User: I have a target and a starting binder, and I want to work out what makes a binder better here. The target is DNA primase from Streptomyces, possibly just one domain of it; primases make the short RNA primers that DNA replication starts from.
Target sequence: MAVVDLDDADAVTWARRTLPATRTVPTTRGEHWIYRGVMQSANAVRPGVDIKSTMSYARWLGPGTGTMTDLPDVVRALVVKEPPALPPAPRIVSVPAQAGGGECRHRTPAYLERGIAMAEQRITEATSAVHATVYRTFLAVLSAHGRCGCLRDIHVGRLFAAAQAKGESVRHCTDAWTNARTRLGL
Starting binder, a minibinder of 89 residues: DEEEESEELEEKLKRRKKIFEALLELVIKKEEENGDDNEEIIEFIKEEFEDRMEIIEELKKAGFEMDDLRTIADFAFPLIIGELIDLLQ

Backbone model:
């Protein structure tokens, strides 16, 4: 998802005049406007307006009101696109994915188990470039399972065990996992 | 070369969409013939496929490298197809 973080009343007024309506969550100083989609994050795209999506974090402050709509081109246009670099210091996601654990349709046990088993196999079969393979496998797992809250510590433990069996340290696994989460805005 | 690789990914995704639709049609026919009640699982699979296609396009617009996009797509497709195959068995 992509969050438009509006830090004051002037920013909120601008957004009401400029951006399509979507799910809105009140904050202490302004509002979060939540769109379905992913884009590059950027701070201060205008005074009081931040975009929080890939490689960024927006605190969960409740379900909000209104219907979440698709990320509009006018919001995408606020950010000058650059090729992604290595992420800055990771921001910690303090709340689960938007799906809210018990309501996630991705809760088919077979679907998740298939994903974890496929990821384990991909890591186990790696013969060269093990670190890159582990990272990309983590990226793929998180893309498929990371937003709906179905992925648990036991699943992460299985992936780390597979990587450690290939010679990756716990530190490298943790860094790769954290980097992959950050790139996907988780 | 990046433009060529992007076109190759789009063609692969289009072919995968056709394969998905063909398998889904077979699953629906089997469910109708057997009188099975798997509507919830079928709707999940349909929504998941659409979500995976959308997320790949969004990440491409966000500037993800082609190797990352390809890995994400190549991982997601067998997951979805596996669910359809399970319903055919």
């Amino acid at each position: 998802m992509a969050v438009v973080d509006l830090d004051d009343a002037d920013a909120v007024t601008w957004a009401r005049r400029t951006l399509p309506a979507t799910r809105t969550v009140p904050t202490t100083r302004g509002e979060h406007w939540i769109y379905r989609g992913v884009m590059q994050s950027a701070n201060a795209v205008r005074p009081g307006v931040d975009i929080k999506s890939t490689m960024s974090y927006a605190r969960w402050l409740g379900p909000g009101t209104g219907t979440m709509t698709d990320l509009p081109d006018v919001v995408r246009a606020l950010v000058v696109k650059e090729p992604p670099a290595l992420p800055p210091a990771p921001r910690i996601v303090s709340v689960p994915a938007q799906a809210g654990g018990g309501e996630c349709r991705h809760r088919t046990p077979a679907y998740l188990e298939r994903g974890i088993a496929m990821a384990e196999q991909r890591i186990t079969e790696a013969t060269s470039a093990v670190h890159a393979t582990v990272y990309r496998t983590f990226l793929a797992v998180l893309s498929a399972h990371g937003r709906c809250g179905c992925l648990r510590d036991i699943h992460v433990g299985r992936l780390f065990a597979a990587a450690q069996a290939k010679g990756e340290s716990v530190r490298h696994c943790t860094d790769a996992w954290t980097n992959a989460r950050t790139r996907l805005g988780l | 070369d990046e433009e060529e690789e992007s076109e190759e990914l789009e063609e692969k995704l289009k072919r995968r969409k056709k394969i998905f639709e063909a398998l889904l049609e077979l699953v629906i026919k089997k469910e109708e013939e057997n009188g099975d009640d798997n509507e919830e699982i079928i709707e999940f699979i349909k929504e998941e496929f659409e979500d995976r296609m959308e997320i790949i396009e969004e990440l491409k617009k966000a500037g993800f490298e082609m190797d990352d996009l390809r890995t994400i797509a190549d991982f997601a497709f067998p997951l979805i197809i596996g669910e359809l195959i399970d319903l055919l068995q």
How does the binder sit?

Expert: First, a caution: the structures and the outcomes here are all computed, and no laboratory measurement stands behind them. In the model, two binder helices carry the interface. On helix 2, Phe44 and Glu48 meet the target's Tyr111, Arg52 hydrogen-bonds to the target's Ser143, and Leu59 reaches its Leu184. After a loop holding Phe64 and Glu65, helix 3 lays Phe75 into a mostly nonpolar patch of the target (Gly115, Met118, Ala119, Ala140, Val141, Ala144). Around that patch, the binder's acids face target arginines: Glu65, Asp67 and Asp68 pair with Arg136, while Glu83 and Asp86 pair with Arg114.

User: Trial 1 combines Ala62His, on helix 2, with Phe64Asn, in the loop. Ala62 has no steady target contact; Phe64 packs on the target's Leu139, Arg183 and Leu184. If this pair were the only difference from the incumbent, would binding remain the same?

Expert: No, it is predicted to decrease. Asn64 keeps only a hydrogen bond to Arg183, and His62 just grazes that residue. Asp68 also loses its salt bridge with Arg183. A likely reason is that small, polar Asn cannot replace Phe's nonpolar contact. The starting design stays the incumbent.

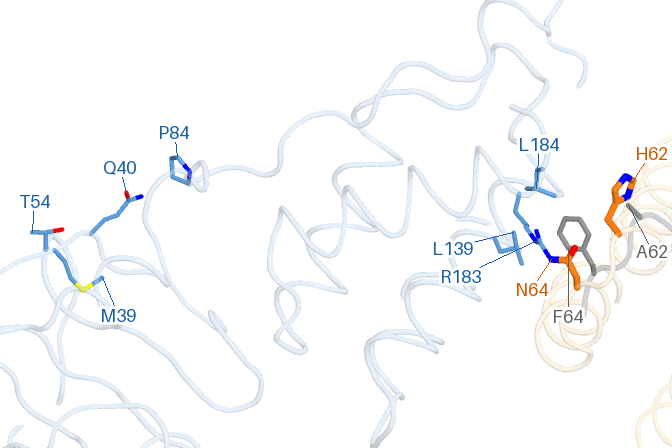
Close-up of Phe64Asn and Ala62His near the target's Leu139, Arg183 and Leu184, with old side chains gray, new ones orange and target residues blue. These views use one predicted model apiece and draw its polar contacts as dashes; a bond that most other predictions lack is treated as absent in the text.

User: Trial 2 is Pro78His with Glu83Asp, both on helix 3. Pro78 packs on the target's Met118. Glu83 packs on Tyr111, hydrogen-bonds to its backbone and forms a salt bridge with Arg114. Could the pair boost affinity for the target?

Expert: No, predicted binding stays about level, so the incumbent is unchanged. His78 still packs on Met118, and Asp83 keeps the salt bridge but drops both Tyr111 contacts. The pose shifts a little. Presumably the retained negative charge opposite Arg114 helps Asp stand in for Glu.

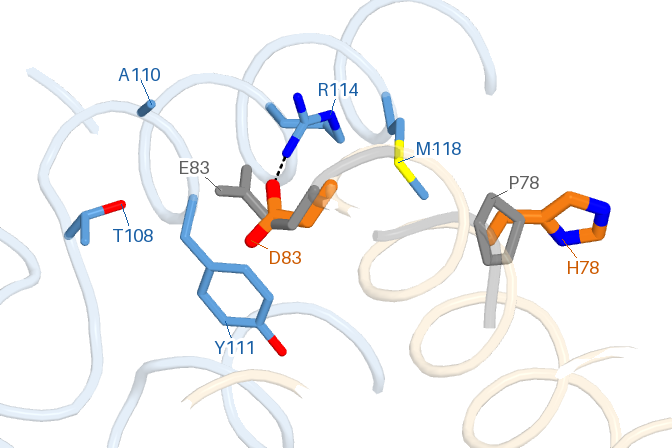
Close-up of Glu83Asp and Pro78His near the target's Tyr111, Arg114 and Met118.

User: Trial 3 tries Ile72Thr and Glu83Lys, again on helix 3. Ile72 packs on the target's Leu139, and Glu83 has the Tyr111 and Arg114 contacts just described. Would that be a gain or a loss?

Expert: A large loss, by prediction. The model no longer settles on a trustworthy bound arrangement, so there are no new contacts to read. Lys83 would put a positive charge where Glu faced Arg114, which probably hurts, though Ile72Thr may share the blame. The incumbent stands.

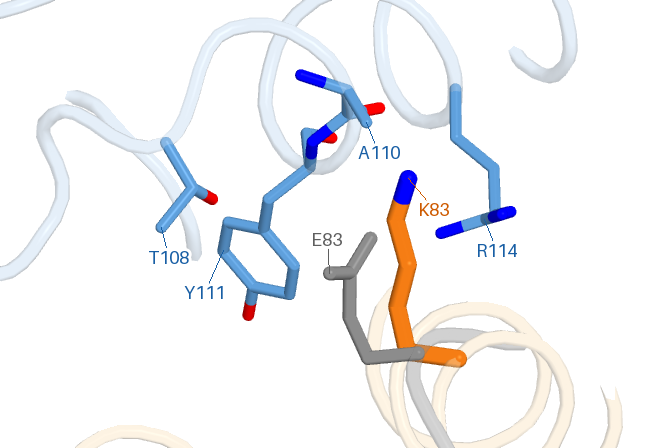
Close-up of Glu83Lys, laid onto the earlier design's pose, near the target's Tyr111 and Arg114.

User: Trial 4 pairs Phe64Asn with Asp68Pro. Phe64 packs on the target's Leu139, Arg183 and Leu184; Asp68, on helix 3, packs on Leu139 and has salt bridges with Arg136 and Arg183. Would the binder bind better or worse?

Expert: Far worse, according to the prediction, and again without a reliable pose to inspect. Proline fits poorly within most helices, so Asp68Pro may disturb helix 3, while Phe64Asn gives up nonpolar surface. The pair cannot say which matters more. The incumbent remains.

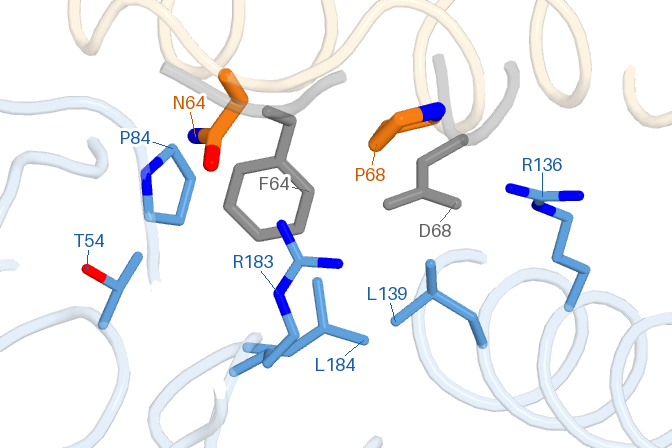
Close-up of Phe64Asn and Asp68Pro, laid onto the earlier design's pose, near the target's Arg136, Leu139, Arg183 and Leu184.

User: Trial 5 has Asp68Thr and Pro78Gly. Asp68 has those two salt bridges and the Leu139 packing, and Pro78 packs on Met118. With this pair as the only change, would binding remain the same?

Expert: No, it is predicted to increase. Thr68 hydrogen-bonds to the target's Arg136, Gly78 only brushes Arg114 and Met118, and the binder's Ile72 now also packs on Ala140. The listed contacts don't really explain the gain, since two salt bridges disappear. Both replacements are carried forward in a new incumbent.

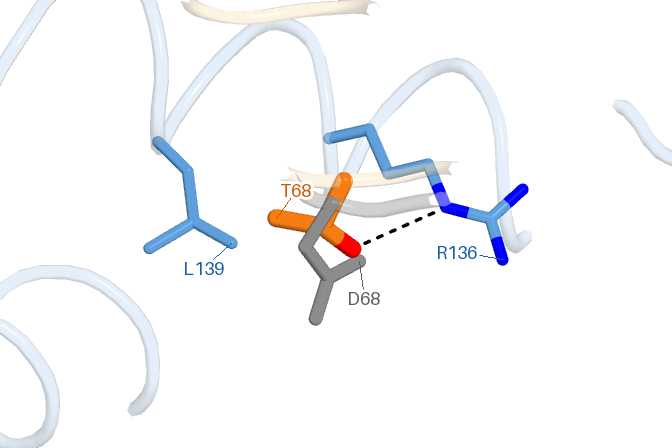
Close-up of Asp68Thr, with the old binder laid onto the new pose, near the target's Arg136 and Leu139.

User: Trial 6 moves to helix 2 with Arg52Asn and Ile55Arg. Arg52 hydrogen-bonds to the backbone of the target's Ser143, which Ile55 touches only lightly. Could this pair strengthen binding?

Expert: Yes, it likely does, by prediction. Asn52 has no steady contact, but Arg55 hydrogen-bonds to the Ser143 backbone and packs on that residue. Arg55 thus appears to take over the polar role of Arg52 and add packing. Both replacements join the incumbent.

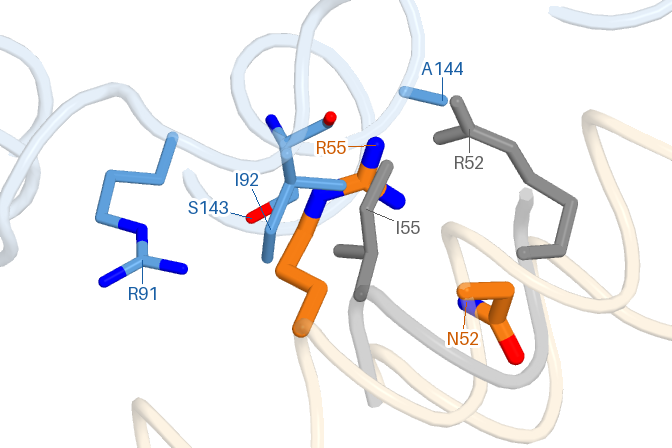
Close-up of Ile55Arg and Arg52Asn near the target's Ser143 and Ala144.

User: Trial 7 is Asp67Ala with Thr71Val on helix 3. Asp67 now only grazes the target's Arg136, while Thr71 packs on Arg122 and Arg136. Gain or loss?

Expert: Neither one; the predicted binding is about the same, and the incumbent stays. Ala67 still grazes Arg136, Val71 keeps both arginine contacts, and Phe64 also packs on Leu139 after a shift in pose. Val is close to Thr in size, which probably preserves the packing.

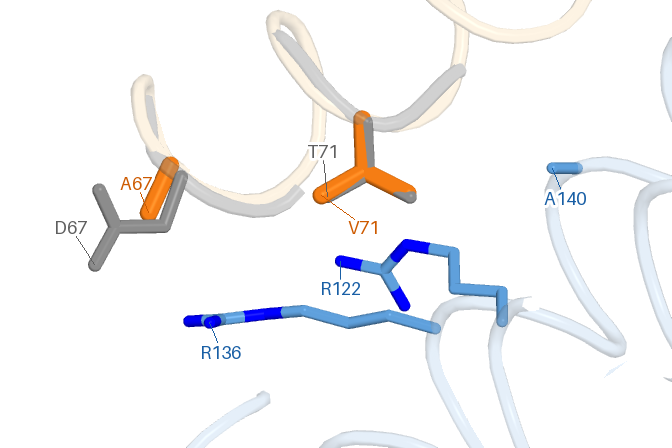
Close-up of Thr71Val and Asp67Ala, with the old binder laid onto the new pose, near the target's Arg122 and Arg136.

User: Trial 8 joins Glu48Ser, on helix 2, to Leu79Met, on helix 3. Glu48 hydrogen-bonds to and packs on the target's Tyr111; Leu79 packs on Tyr111, Arg114, Gly115 and Met118. Better or worse?

Expert: Worse, the prediction says, so the incumbent holds. Ser48 merely brushes Tyr111. Met79 exchanges its Arg114 contact for one with His145, Phe44 gains packing on Arg105, and Phe75 loses Ala144. Short Ser probably cannot maintain Glu's hold on Tyr111, but Met79 may contribute too.

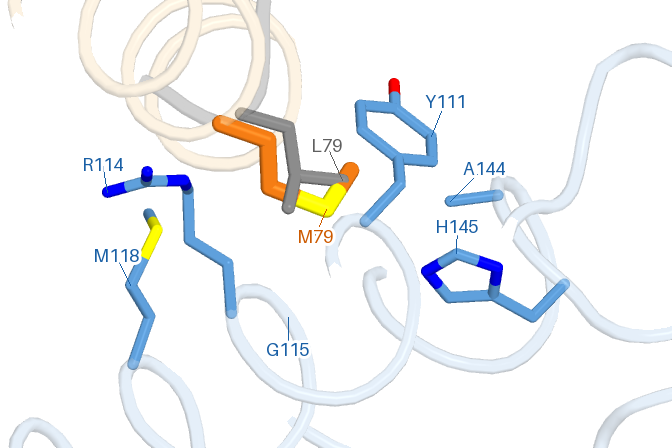
Close-up of Leu79Met near the target's Tyr111, Arg114, Gly115, Met118 and His145.

User: Trial 9 puts Asn at the same helix 3 position, Leu79Asn, together with Glu47Asp on helix 2. Leu79 has the four contacts just listed, and Glu47 barely meets the target's His106. Would binding remain the same?

Expert: Yes, it is predicted to remain about the same, and the incumbent is kept. Asn79 packs on Tyr111 and Met118 and hydrogen-bonds to the Tyr111 backbone and to His145. Asp47 has no steady contact, while Ile80 gains packing on Tyr111. The new hydrogen bonds may offset the lost nonpolar packing.

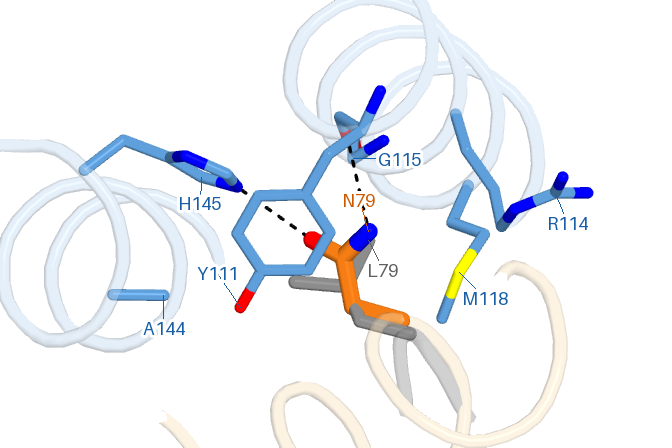
Close-up of Leu79Asn near the target's Tyr111, Gly115, Met118 and His145.

User: Trial 10 brings Thr71Val back, this time with Asp74Glu, also on helix 3. Thr71 packs on the target's Arg122 and Arg136; Asp74 has no steady contact. Could that raise affinity?

Expert: No, binding likely stays level in the prediction, and so does the incumbent. Val71 keeps both contacts, Glu74 lightly touches Arg122, and Phe64 adds packing on Leu139. Glu has the same charge as Asp, so the change at 74 is mild.

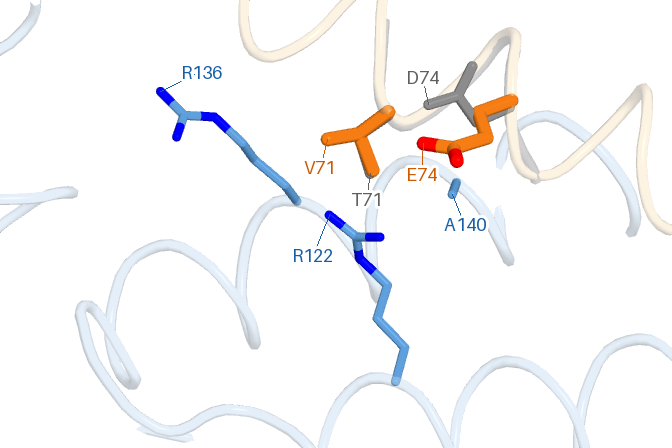
Close-up of Thr71Val and Asp74Glu, with the old binder laid onto the new pose, near the target's Arg122 and Arg136.

User: In trial 11, Thr71 becomes Lys, alongside Arg55Met. Arg55 hydrogen-bonds to the Ser143 backbone and packs on that target residue; Thr71 touches the same two arginines as before. A gain or a loss?

Expert: A large predicted loss; the incumbent stays. Met55 packs on Ser143 without the hydrogen bond, and Lys71 reaches only Arg136. The pose shifts, with Phe75 gaining Arg122 and Ile72 losing Ala140. Lys beside target arginines probably brings repulsion, though the loss at 55 cannot be separated from it.

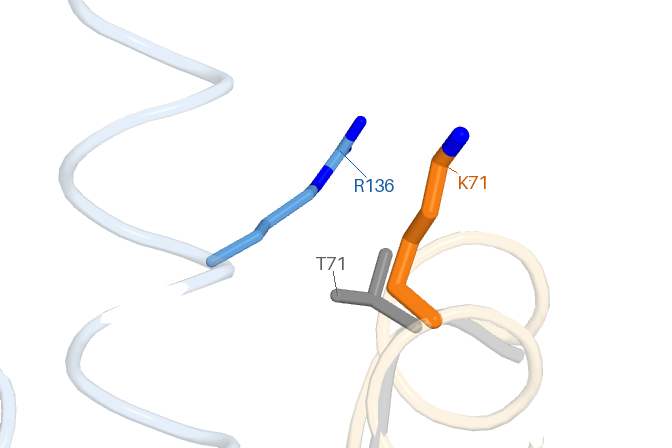
Close-up of Thr71Lys, with the old binder laid onto the new pose, near the target's Arg136.

User: Trial 12 is Arg55Trp plus Glu83Asp. Arg55 has its Ser143 contacts, and Glu83 packs on the target's Tyr111 and forms a salt bridge with Arg114. Does the binder do better or worse?

Expert: Worse, apparently, in the prediction, and the incumbent remains. Trp55 hydrogen-bonds to Ser143 and packs on Ser143 and Arg147. Asp83 keeps its salt bridge but loses Tyr111. The contacts at 55 look no poorer, so they leave the result largely unexplained.

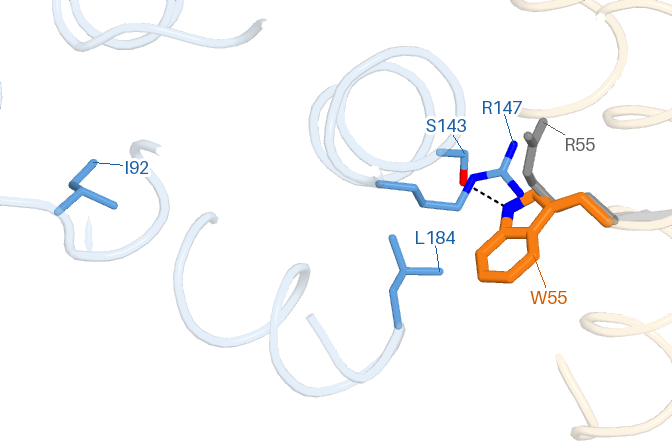
Close-up of Arg55Trp near the target's Ser143 and Arg147.

User: Trial 13 has Glu48Arg and Leu79Lys. Glu48 holds the target's Tyr111 through a hydrogen bond and packing; Leu79 packs on Tyr111, Arg114, Gly115 and Met118. If only these differ, is binding unchanged?

Expert: No, it is predicted to fall sharply, leaving the incumbent in place. Arg48 hydrogen-bonds to Thr108 and the Arg105 backbone while still packing on Tyr111, and Lys79 keeps all four of Leu's contacts. However, Phe44 moves from His106 and Tyr111 to Arg105 and Thr108, and Gly82's backbone hydrogen bond to Arg114 is lost. Two added positive charges near target arginines are a plausible cause.

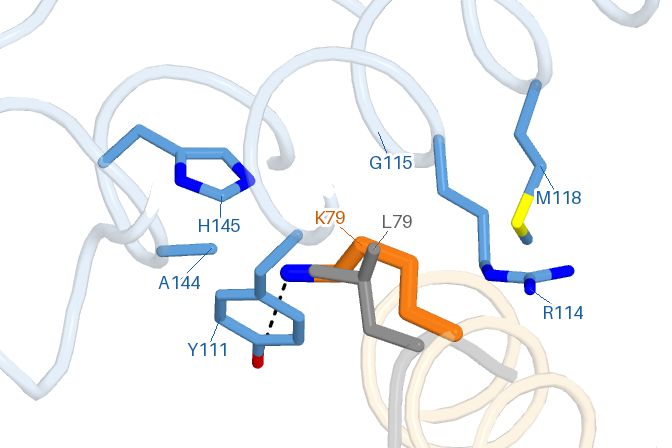
Close-up of Leu79Lys near the target's Tyr111, Arg114, Gly115 and Met118.

User: Trial 14 changes the central aromatic, Phe75Tyr, along with Glu47Ala. Phe75 packs on the target's Gly115, Met118, Ala119, Ala140, Val141 and Ala144; Glu47 barely meets His106. Could this improve affinity?

Expert: No, the prediction is about level, and the incumbent is unchanged. Tyr75 keeps most of the packing, losing Ala119 but adding His145, and hydrogen-bonds to His145 and the Gly115 backbone. Ala47 only grazes Arg105, which Phe44 now packs on. Tyr is still a large aromatic, which likely explains why it fits.

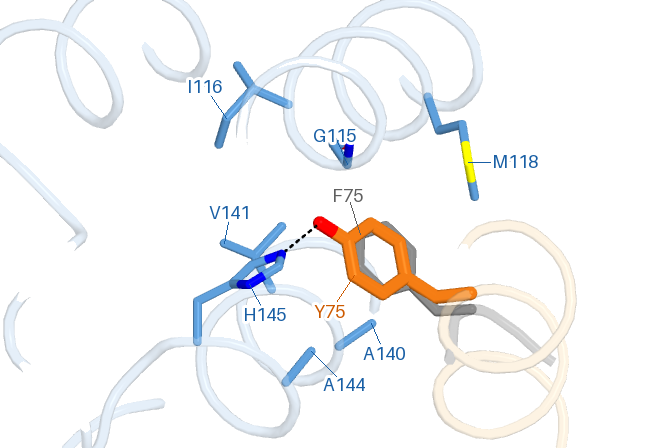
Close-up of Phe75Tyr near the target's Gly115, Met118, Ala140, Val141, Ala144 and His145.

User: Trial 15 pairs Arg55His with Asp86Tyr, near the end of helix 3. Arg55 has its Ser143 contacts, and Asp86 forms a salt bridge with the target's Arg114. Gain or loss for binding?

Expert: A loss, by prediction; the incumbent stays. His55 hydrogen-bonds to and packs on Ser143, but Tyr86 finds no steady contact, and Gly82's backbone hydrogen bond to Arg114 goes too. Losing the negative charge opposite Arg114 is a likely factor, though His55 may add to it.

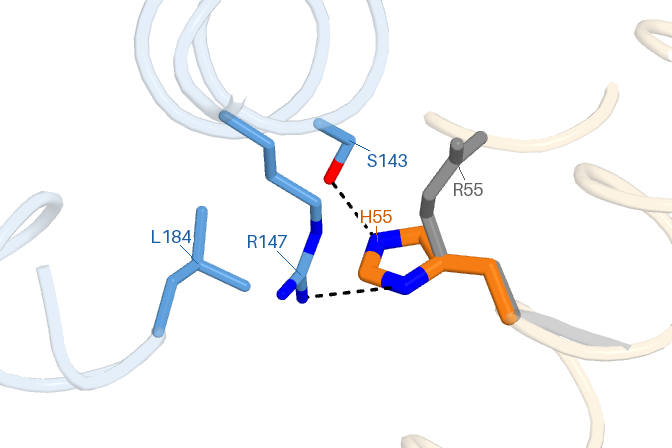
Close-up of Arg55His, with the old binder laid onto the new pose, near the target's Ser143 and Arg147.

User: Trial 16 is Glu58Ile on helix 2 with Thr68Ser on helix 3. Glu58 lightly touches the target's Ile92, and Thr68 hydrogen-bonds to Arg136. Better or worse?

Expert: Neither; it should be similar, the prediction suggests, so the incumbent is retained. The pose shifts, Ile58 grazes the target's Leu61, Gly62 and Pro63, and Ser68 only brushes Arg136 and Leu139. The Thr68 hydrogen bond therefore seems dispensable, at least in this pairing.

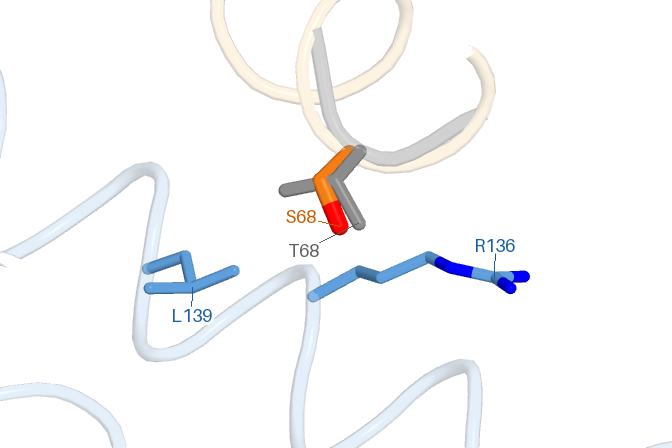
Close-up of Thr68Ser, with the old binder laid onto the new pose, near the target's Arg136 and Leu139.

User: Trial 17 has Phe64Tyr and Gly82Glu. Phe64 packs on the target's Arg183 and Leu184, and Gly82 gives a backbone hydrogen bond to Arg114. Would binding hold steady with just these changed?

Expert: No, it is predicted to drop severely. Tyr64 hydrogen-bonds to the Arg183 backbone and packs on Pro83 and Leu139, but loses Leu184. Glu82 packs on Arg114 without the backbone hydrogen bond. Those losses may matter, but the contacts don't clearly account for so large a drop. The incumbent stands.

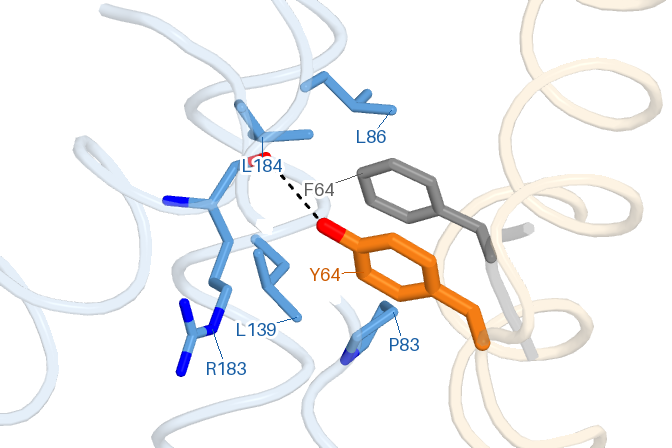
Close-up of Phe64Tyr near the target's Pro83, Leu139, Arg183 and Leu184.

User: So which design comes out on top?

Expert: The one from trial 6, predicted to bind better than the start. It carries Asp68Thr, Pro78Gly, Arg52Asn and Ile55Arg.
Final binder: DEEEESEELEEKLKRRKKIFEALLELVIKKEEENGDDNEEIIEFIKEEFEDNMERIEELKKAGFEMDTLRTIADFAFGLIIGELIDLLQ

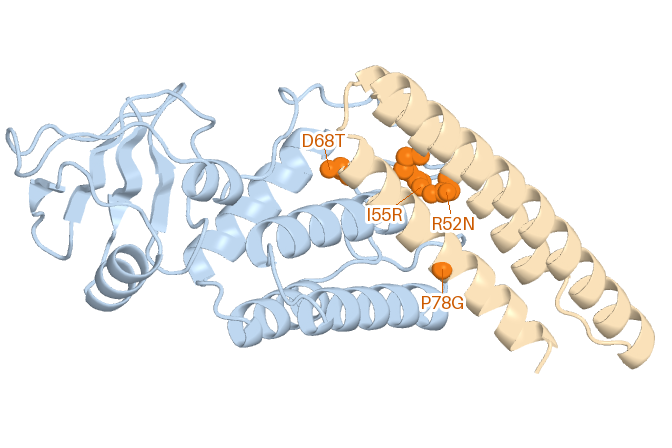
The whole final complex, with the target pale blue, the binder pale orange and the side chains that differ from the start shown as orange spheres.

User: What does this target want from a binder?

Expert: The predictions favor a large aromatic at 75, Phe or Tyr, against the patch around the target's Met118 and Ala140. They favor Phe at 64, since both Asn pairs and the Tyr pair do worse, and Arg at 55 by Ser143, since the pairs with Met, Trp and His all lose ground. Every one of those losing trials has a second replacement, so the evidence is suggestive.

Near the target's Arg114, acids suit 83 and 86. Asp at 83 is level in one pair and worse in another, whereas Lys there accompanies a collapse. Glu48 looks worth keeping for Tyr111, and Gly82 for its backbone hydrogen bond, again from paired trials only. Position 79 is more flexible: Leu serves well and Asn holds level, but the Met and Lys pairs fall behind.

Facing the target's Arg136, position 68 accepts Thr or Ser, and 71 accepts Thr or Val. Phe44, Leu59 and Glu65 also make contacts but are never varied, so their importance is untested. What to avoid, on these predictions, is added positive charge at 71, 79 or 83, near the target's arginines, and proline at 68. More contacts alone do not guarantee a better design: Asp68Thr with Pro78Gly gives up salt bridges and is still predicted to gain.